# Editing a minibinder against a bacterial MoaB/Mog domain-containing protein

Target, a bacterial MoaB/Mog domain-containing protein: MTVTVLTISDRASRGIYEDRSGPEIEAVLRERFPAAVLRREIVADEEPAIRAAFGRHEDADFILTTGGTGIGPRDVTPEATAAWCQRLLPGIAEALREASARETPMAMLSRGTAGLKGRTIVVNFPGSAKAARLGAETLAPVMEHALSMLAGGGHP

Starting binder, 85 residues: SEEEKEEKEIRKLLKVDFDMPSEEVHKRVSEFGKKVAKKGFSVDIDFLYTDKGILIKLYGYRDGKLKLYVLFDQEKKEKILEFYN

Modelled complex:
Amino acid sequence: MTVTVLTISDRASRGIYEDRSGPEIEAVLRERFPAAVLRREIVADEEPAIRAAFGRHEDADFILTTGGTGIGPRDVTPEATAAWCQRLLPGIAEALREASARETPMAMLSRGTAGLKGRTIVVNFPGSAKAARLGAETLAPVMEHALSMLAGGGHP
Amino acid sequence: SEEEKEEKEIRKLLKVDFDMPSEEVHKRVSEFGKKVAKKGFSVDIDFLYTDKGILIKLYGYRDGKLKLYVLFDQEKKEKILEFYN
């Protein structure tokens, strides 16, 4: 399994702010999937930069984003995701929002989505370290099975 | 030793040059990471794009210990591949 953790933050991309959410996601994945290849990249909150990063990581099984999912004018991660993906996976986004809603009513303001392109699944997590970790913990139990389903029609 | 044979094999897998496009370097390091993972390493790769090139750090762990480190800095033209005991 190859997973890219993509941090979307203007401040982190300029080195002004230390990314704490990416490492939290990686910690959950490393514990659950010790044999996984984990890749990390940081990009600005700009749709062309986000889509270029998706292209660089299109060989990954998962691209897990953190940041850019709110209602602010720079929050464009869901739009970049929808534009790049071939199909949306609304059940993933719903489960993540439901898990976050148990912790905060602010979860309803998240515009995070999920989708797929080819064999790559993209999932948006919120930008805070706590929320990003919770997203990874919620997703991790289904990640291997989701890839098996995505491959299943053409392999046995 | 078997470790020395594995180290020689791994060194041959990393095929990157400072004159390559950053996207090509990214692809080759990603493939290197997958090959190293198949040998039983847990692999973490940090990619940083700058206006002067790509910076890559790769960490290979085995039995919870750091065993492999790769640095590729296109701006500084620095390439390191090291093994630890």
């Amino acid at each position: 399994m190859t997973v890219t953790v993509l941090t979307i933050s203007d401040r982190a991309s300029r080195g002004i702010y230390e990314d704490r959410s990416g490492p939290e996601i990686e910690a959950v994945l490393r514990e659950r999937f010790p044999a996984a290849v984990l890749r990390r990249e940081i990009v600005a909150d700009e749709e062309p930069a986000i889509r270029a990063a998706f292209g660089r990581h299109e060989d990954a099984d998962f691209i897990l984003t953190t940041g850019g999912t709110g209602i602010g004018p720079r929050d464009v991660t869901p739009e970049a995701t929808a534009a790049w993906c071939q199909r949306l996976l609304p059940g993933i986004a719903e489960a993540l929002r439901e898990a976050s809603a148990r912790e905060t009513p602010m979860a309803m303001l998240s515009r995070g989505t999920a989708g797929l392109k080819g064999r790559t699944i993209v999932v948006n997590f919120p930008g805070s370290a706590k929320a990003a970790r919770l997203g990874a913990e919620t997703l991790a139990p289904v990640m291997e099975h989701a890839l098996s389903m995505l491959a299943g029609g053409g392999h046995p | 030793s078997e470790e020395e044979k594995e180290e020689k094999e791994i060194r041959k897998l990393l095929k990157v040059d400072f004159d390559m496009p950053s996207e090509e370097v990214h692809k080759r390091v990603s493939e290197f990471g997958k090959k190293v993972a198949k040998k039983g390493f847990s692999v973490d790769i940090d990619f940083l794009y700058t206006d002067k090139g790509i910076l890559i750090k790769l960490y290979g762990y085995r039995d919870g210990k750091l065993k492999l480190y790769v640095l590729f800095d296109q701006e500084k033209k620095e390439k390191i591949l090291e093994f630890y005991n």

The site on the target comprised strand residues Thr2 and Val37 to Glu41, the loop from Pro34 to Ala36, and helix residues Glu26, Arg30, Arg56 and His57. The binder's first strand paired with target Leu38 and Arg40 through backbone hydrogen bonds, while its second helix lay against target Arg39, Arg56 and His57.

All structures, and the effects of all sequence changes, were computed rather than measured. Each trial edited the incumbent, the best binder up to that point, and was compared with it.

## Trial 1: p.Asp44Tyr, p.Ile45Arg, p.Phe47Tyr

All three edits lay in the binder's first strand. Asp44 had formed a salt bridge with target Arg30, while Ile45 and Phe47 had supplied backbone pairing and packed against target Arg39. Predicted affinity fell steeply, and the variant could not be placed reliably. An arginine beside target Arg39 may have been repelled, but the edits could not be separated.

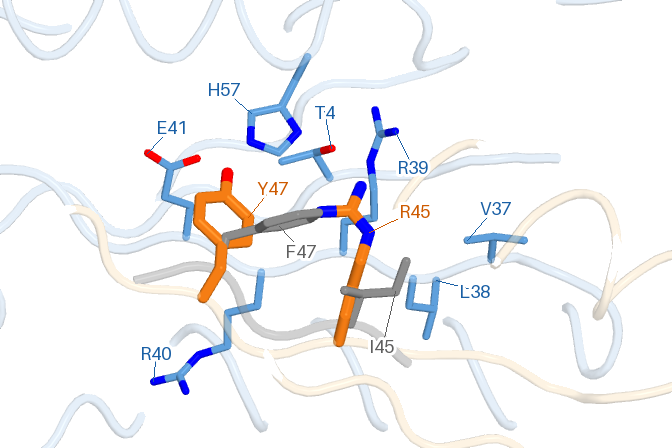
Binder edits p.Phe47Tyr and p.Ile45Arg, overlaid on the earlier pose near target Arg39, Arg40 and His57, with old side chains gray, new ones orange and target residues blue. Throughout, dashed lines are the polar contacts of just the one model drawn; the text follows the consensus of the predictions, so the two can differ.

## Trial 2: p.Ile45Trp

Binder Ile45 had hydrogen-bonded through its backbone to target Leu38 and Arg40 and rested against Arg39. The tryptophan variant underperformed badly in silico, with no trustworthy pose. Isoleucine's branched side chain favors strands, and the much larger indole probably did not fit where the two strands met.

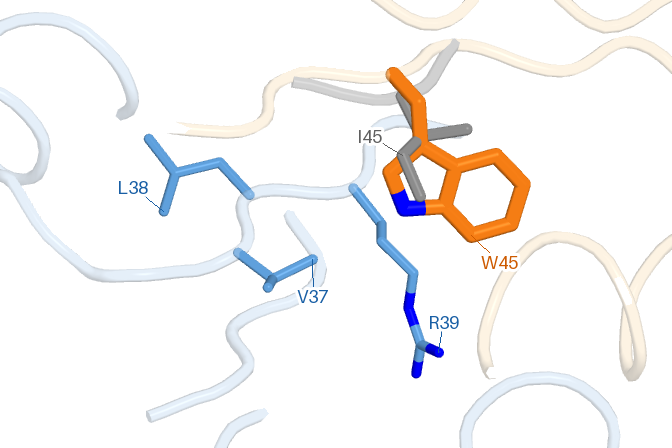
Edit p.Ile45Trp, overlaid on the earlier pose beside target Val37, Leu38 and Arg39.

## Trial 3: p.Ser42Glu

Ser42, early in the binder's first strand, had touched target Arg30 and hydrogen-bonded to the backbone of target Pro34. Predicted affinity was far lower with glutamate, and no dependable complex emerged. Although an acid might seem a natural partner for Arg30, there may have been too little room for it beside the loop.

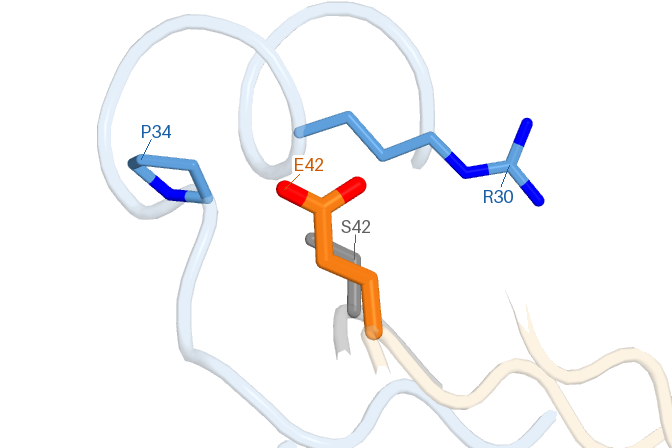
Edit p.Ser42Glu with target Arg30 and Pro34.

## Trial 4: p.Leu48Pro

Leu48 sat in the binder's first strand without a persistent target contact. Proline was predicted to impair binding. It made no steady contact either, and neighboring Tyr49 lost its packing against target Glu41 and Arg56. Proline lacks a backbone amide hydrogen and restricts the chain, so it probably distorted the strand.

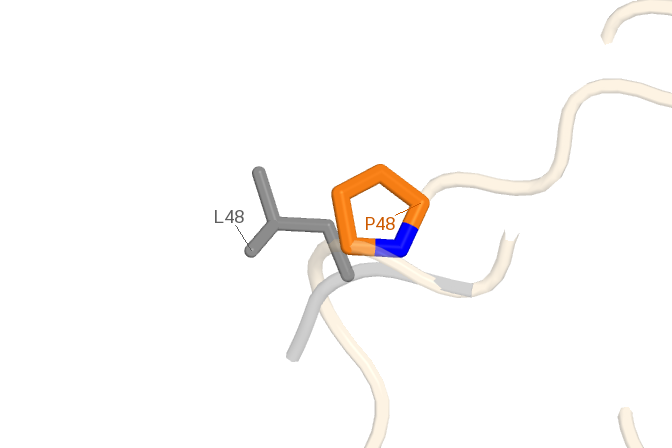
Edit p.Leu48Pro, with no target residue near enough to draw.

## Trial 5: p.His26Leu, p.Arg28Lys, p.Ile56Val

His26, in the binder's second helix, had packed against target Arg56 and His57 and hydrogen-bonded to the latter. Binder Arg28, in the same helix, and Ile56, in the second strand, had no lasting target contacts. Predicted affinity dropped sharply, leaving the pose uncertain. Losing the polar ring at 26 was a plausible but unisolated cause.

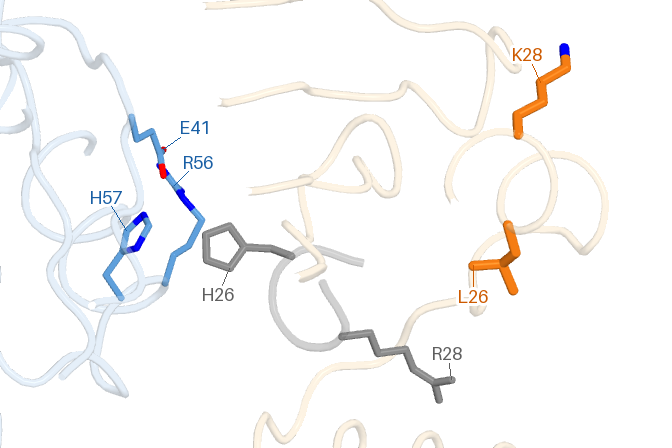
Edits p.His26Leu and p.Arg28Lys, overlaid on the earlier pose with target Glu41, Arg56 and His57.

## Trial 6: p.Ser42Asp

Aspartate replaced the binder serine that had contacted target Arg30 and the Pro34 backbone. This was predicted to impair binding severely, and no reliable pose was found. Shortening the acid had not helped, suggesting that this spot tolerated either negative charge or added bulk poorly.

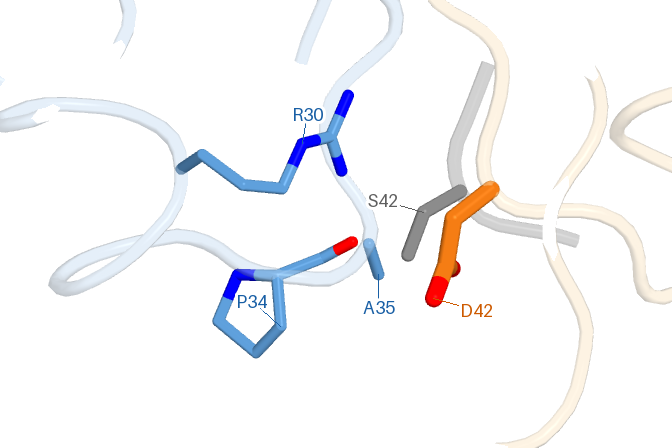
Edit p.Ser42Asp beside target Arg30, Pro34 and Ala35.

## Trial 7: p.Ser30Val, p.Gly33His, p.Ile45Met

In the binder's second helix, Ser30 had hydrogen-bonded to target Arg39 and Gly33 had grazed target Val37. Strand residue Ile45 had also packed on Arg39. The variant fell far behind in silico and had no convincing pose. The edits removed a hydroxyl and added bulk near the target strand, but no single one could be blamed.

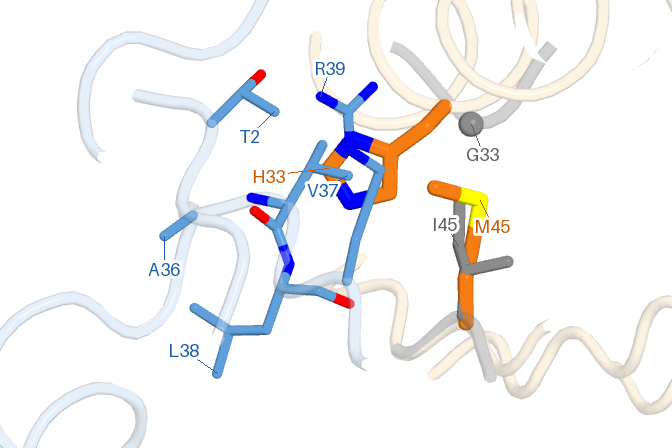
Edits p.Ile45Met and p.Gly33His, overlaid on the earlier pose near target Val37, Leu38 and Arg39.

## Trial 8: p.Leu48Lys

Lysine replaced binder Leu48, the strand residue with no steady hold on the target. Predicted affinity rose greatly, and this variant became the incumbent. Lys48 made no regular target contact, and binder His26 lost its hydrogen bond to target His57, so the contacts did not explain the gain. Unlike proline, lysine keeps the backbone amide hydrogen, and it may have suited the binder's own fold.

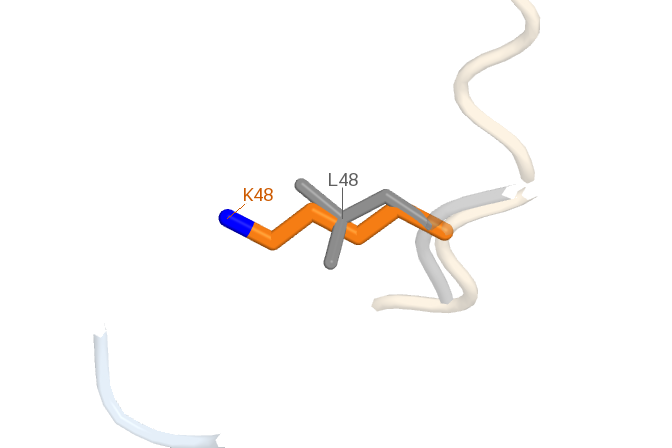
Edit p.Leu48Lys, with no target residue within drawing range.

## Trial 9: p.His26Lys

Binder His26 now packed on target His57 and hydrogen-bonded to the backbone of target Arg56. With lysine, predicted affinity was much lower. Lys26 kept the hydrogen bond and formed a salt bridge with target Asp59, but it lost the His57 packing and approached positively charged target Arg39. Binder Lys34 also lost its own bridge to Asp59. A compact ring apparently suited this spot better than a flexible cation.

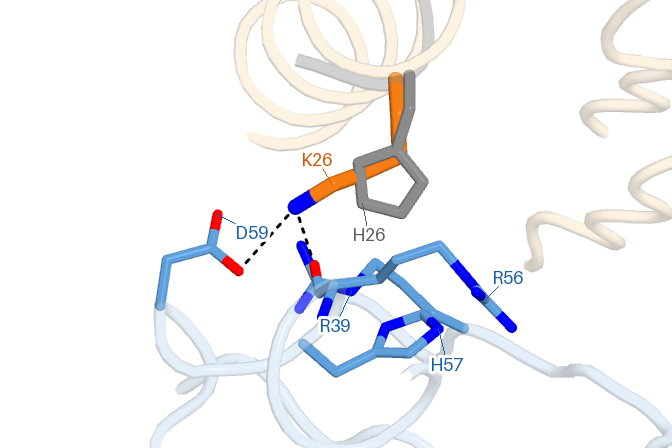
Edit p.His26Lys among target Arg39, Arg56, His57 and Asp59.

## Trial 10: p.Ile45Tyr, p.Asp46Gln, p.Tyr49His

Along the binder's first strand, Ile45 had packed on target Arg39, Asp46 had formed a salt bridge with target Arg40 near the like-charged Glu26, and Tyr49 had packed on target Glu41 and Arg56. The variant underperformed heavily in silico, with no credible placement. A large ring at 45 recalled trial 2, though removing the acid or shrinking residue 49 could also have mattered.

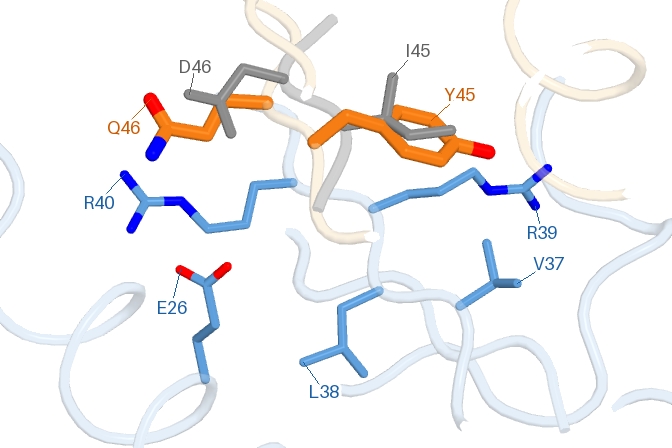
Edits p.Ile45Tyr and p.Asp46Gln near target Glu26, Arg39 and Arg40.

## Trial 11: p.Glu23Arg

Glu23, in the binder's second helix, had made no sustained target contact. Arginine was predicted to improve binding and joined Lys48 in the incumbent. Arg23 packed against target Arg56, and binder Val43 gained packing on target Val37. Arginines can stack despite their shared charge, which may have extended the interface here.

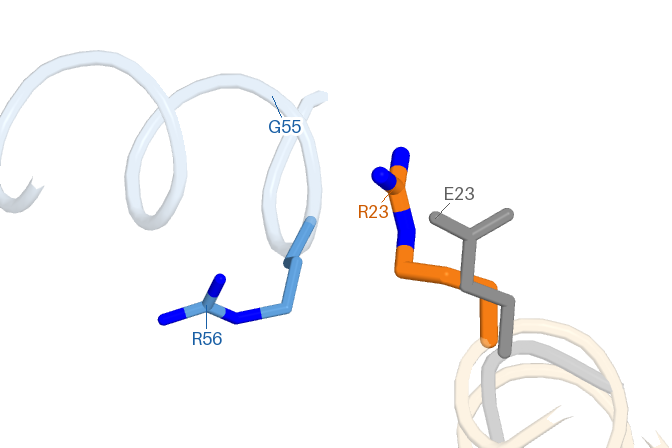
Edit p.Glu23Arg beside target Gly55 and Arg56.

## Trial 12: p.Phe47His

Binder Phe47 had packed against target Arg39, Glu41 and His57 while pairing with the Arg40 backbone. Predicted affinity fell a long way with histidine. The new ring kept these contacts except for Glu41, and binder Lys34 lost its salt bridge to target Asp59. A polar ring was probably a poor substitute for nonpolar surface in this niche.

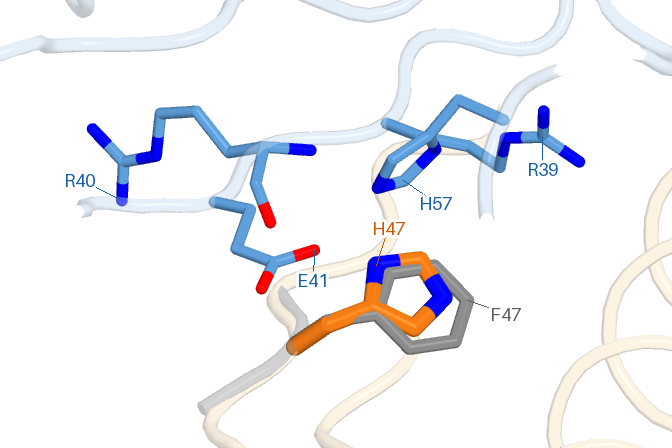
Edit p.Phe47His among target Arg39, Arg40, Glu41 and His57.

## Trial 13: p.Ser42Gly, p.Asp44Leu, p.Glu82Lys

Binder Ser42 had contacted target Arg30 and Pro34, Asp44 had formed a salt bridge with Arg30, and Glu82, in the fourth strand, had no steady contact. The variant outperformed the incumbent in silico, and all three edits were carried forward.

Gly42 only brushed its old partners, and Lys82 made no lasting contact. Leu44 packed on target Leu38 and Arg40, and binder Asp46 also gained packing on Arg40. This added surface may have outweighed the lost polar contacts, including the bond from binder Ser30 to target Arg39, but this trial alone could not divide the credit.

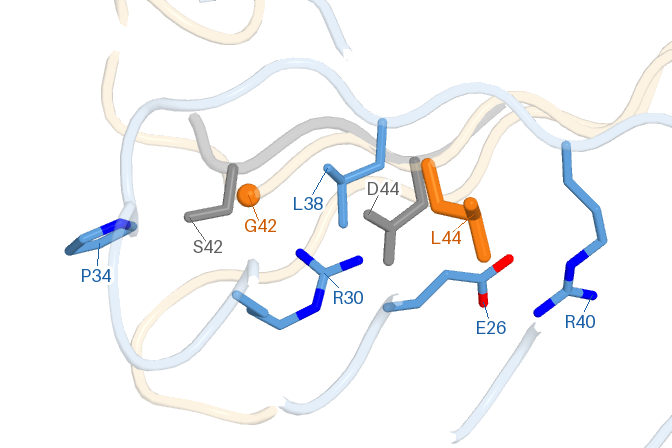
Edits p.Asp44Leu and p.Ser42Gly near target Arg30, Pro34, Leu38 and Arg40.

## Trial 14: p.Phe47Leu

Binder Phe47 now packed on target Arg39 and His57 and still paired with Arg40. With leucine, predicted affinity was essentially unchanged, and the incumbent stayed. Leu47 retained the pairing and the Arg39 packing but lost His57, while binder Ser30 and Ile45 regained contacts with Arg39. Set beside the histidine result, this suggested that nonpolar character mattered more than a ring.

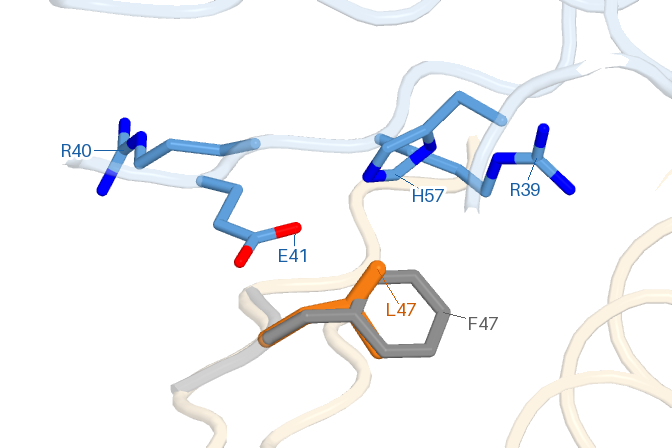
Edit p.Phe47Leu with target Arg39, Arg40, Glu41 and His57.

## Trial 15: p.His26Asn, p.Val43Ser, p.Phe47Trp

Binder His26 and Phe47 had both packed against target His57, and Val43 had paired with the backbone of target Leu38. Predicted affinity was far lower, and the pose was unresolved. Reshaping both partners of His57 may have spoiled the fit, and serine favors strands less than valine does, but these effects were not separable.

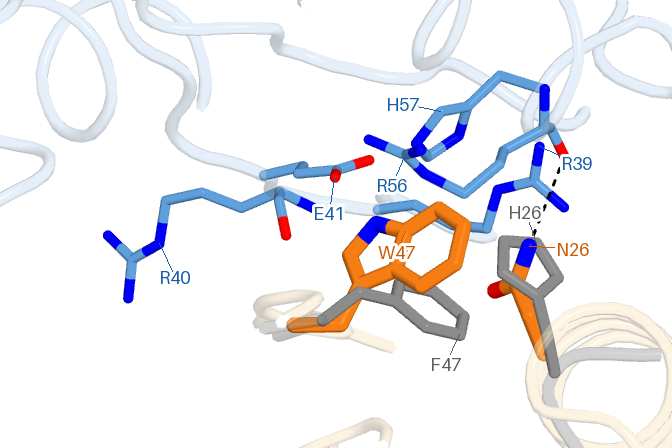
Edits p.Phe47Trp and p.His26Asn near target Arg39, Arg56 and His57.

## Trial 16: p.Leu44Asp

This edit restored the original aspartate where binder Leu44 had packed on target Leu38 and Arg40. The variant underperformed in silico. Asp44 recovered its salt bridge to target Arg30 but sat near negatively charged target Glu26, and binder Asp46 lost its bridge to Arg40. The reversal isolated a benefit of leucine, probably from nonpolar packing.

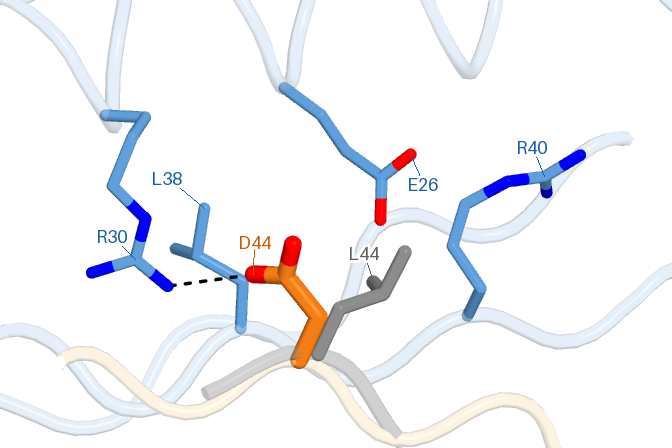
Edit p.Leu44Asp among target Glu26, Arg30, Leu38 and Arg40.

## Trial 17: p.Leu44Lys

Lysine was placed where binder Leu44 had covered target Leu38 and Arg40. Predicted affinity fell markedly. Lys44 formed a salt bridge with target Glu26, but the leucine's packing and the bridge from binder Asp46 to target Arg40 were lost. Either charge had found a partner here, yet neither seemed to repay the lost contacts.

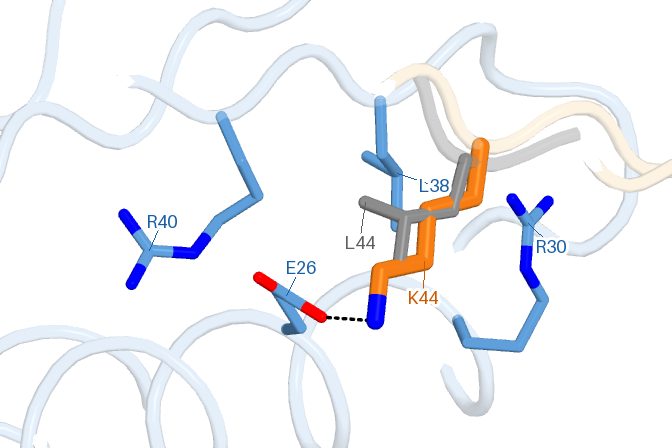
Edit p.Leu44Lys among target Glu26, Arg30, Leu38 and Arg40.

## The final design and what the predictions favored

The best design overall came from trial 13: SEEEKEEKEIRKLLKVDFDMPSREVHKRVSEFGKKVAKKGFGVLIDFKYTDKGILIKLYGYRDGKLKLYVLFDQEKKEKILKFYN

It carried p.Glu23Arg, p.Ser42Gly, p.Asp44Leu, p.Leu48Lys and p.Glu82Lys. Its predicted affinity was far higher than that of the starting binder, and its interface was modelled with confidence.

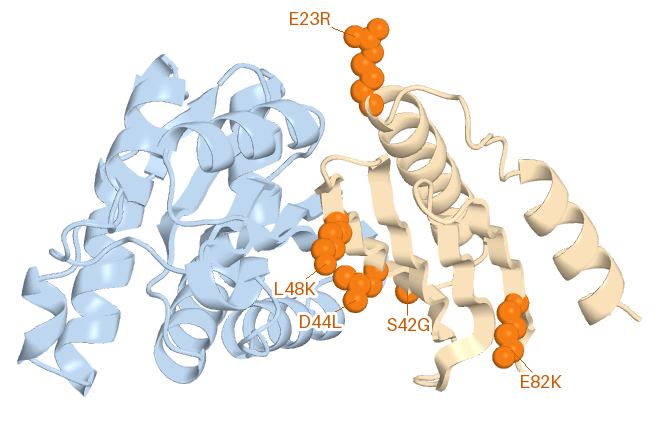
The whole final complex, with the target pale blue, the binder pale orange and side chains that differ from the start as orange spheres.

The predictions favored a binder strand whose backbone, at positions 43, 45 and 47, paired with target Leu38 and Arg40. Along it, they favored leucine at 44 against those same residues, isoleucine at 45, and nonpolar phenylalanine or leucine at 47 against target Arg39. Binder Asp46 bridged to target Arg40 and Tyr49 packed on target Glu41 and Arg56, though neither was tested alone.

In the binder's helix, histidine was favored at 26, against target Arg56 and His57. Arginine at 23 and lysine at strand position 48 also helped predicted binding, although neither held a steady target contact in the final model.

The predictions argued against acids at binder position 42, either charge at 44, tryptophan at 45, histidine at 47, proline at 48 and lysine at 26. Although this site was rich in charged residues, they favored an intact strand and close packing over new salt bridges gained at the expense of that packing.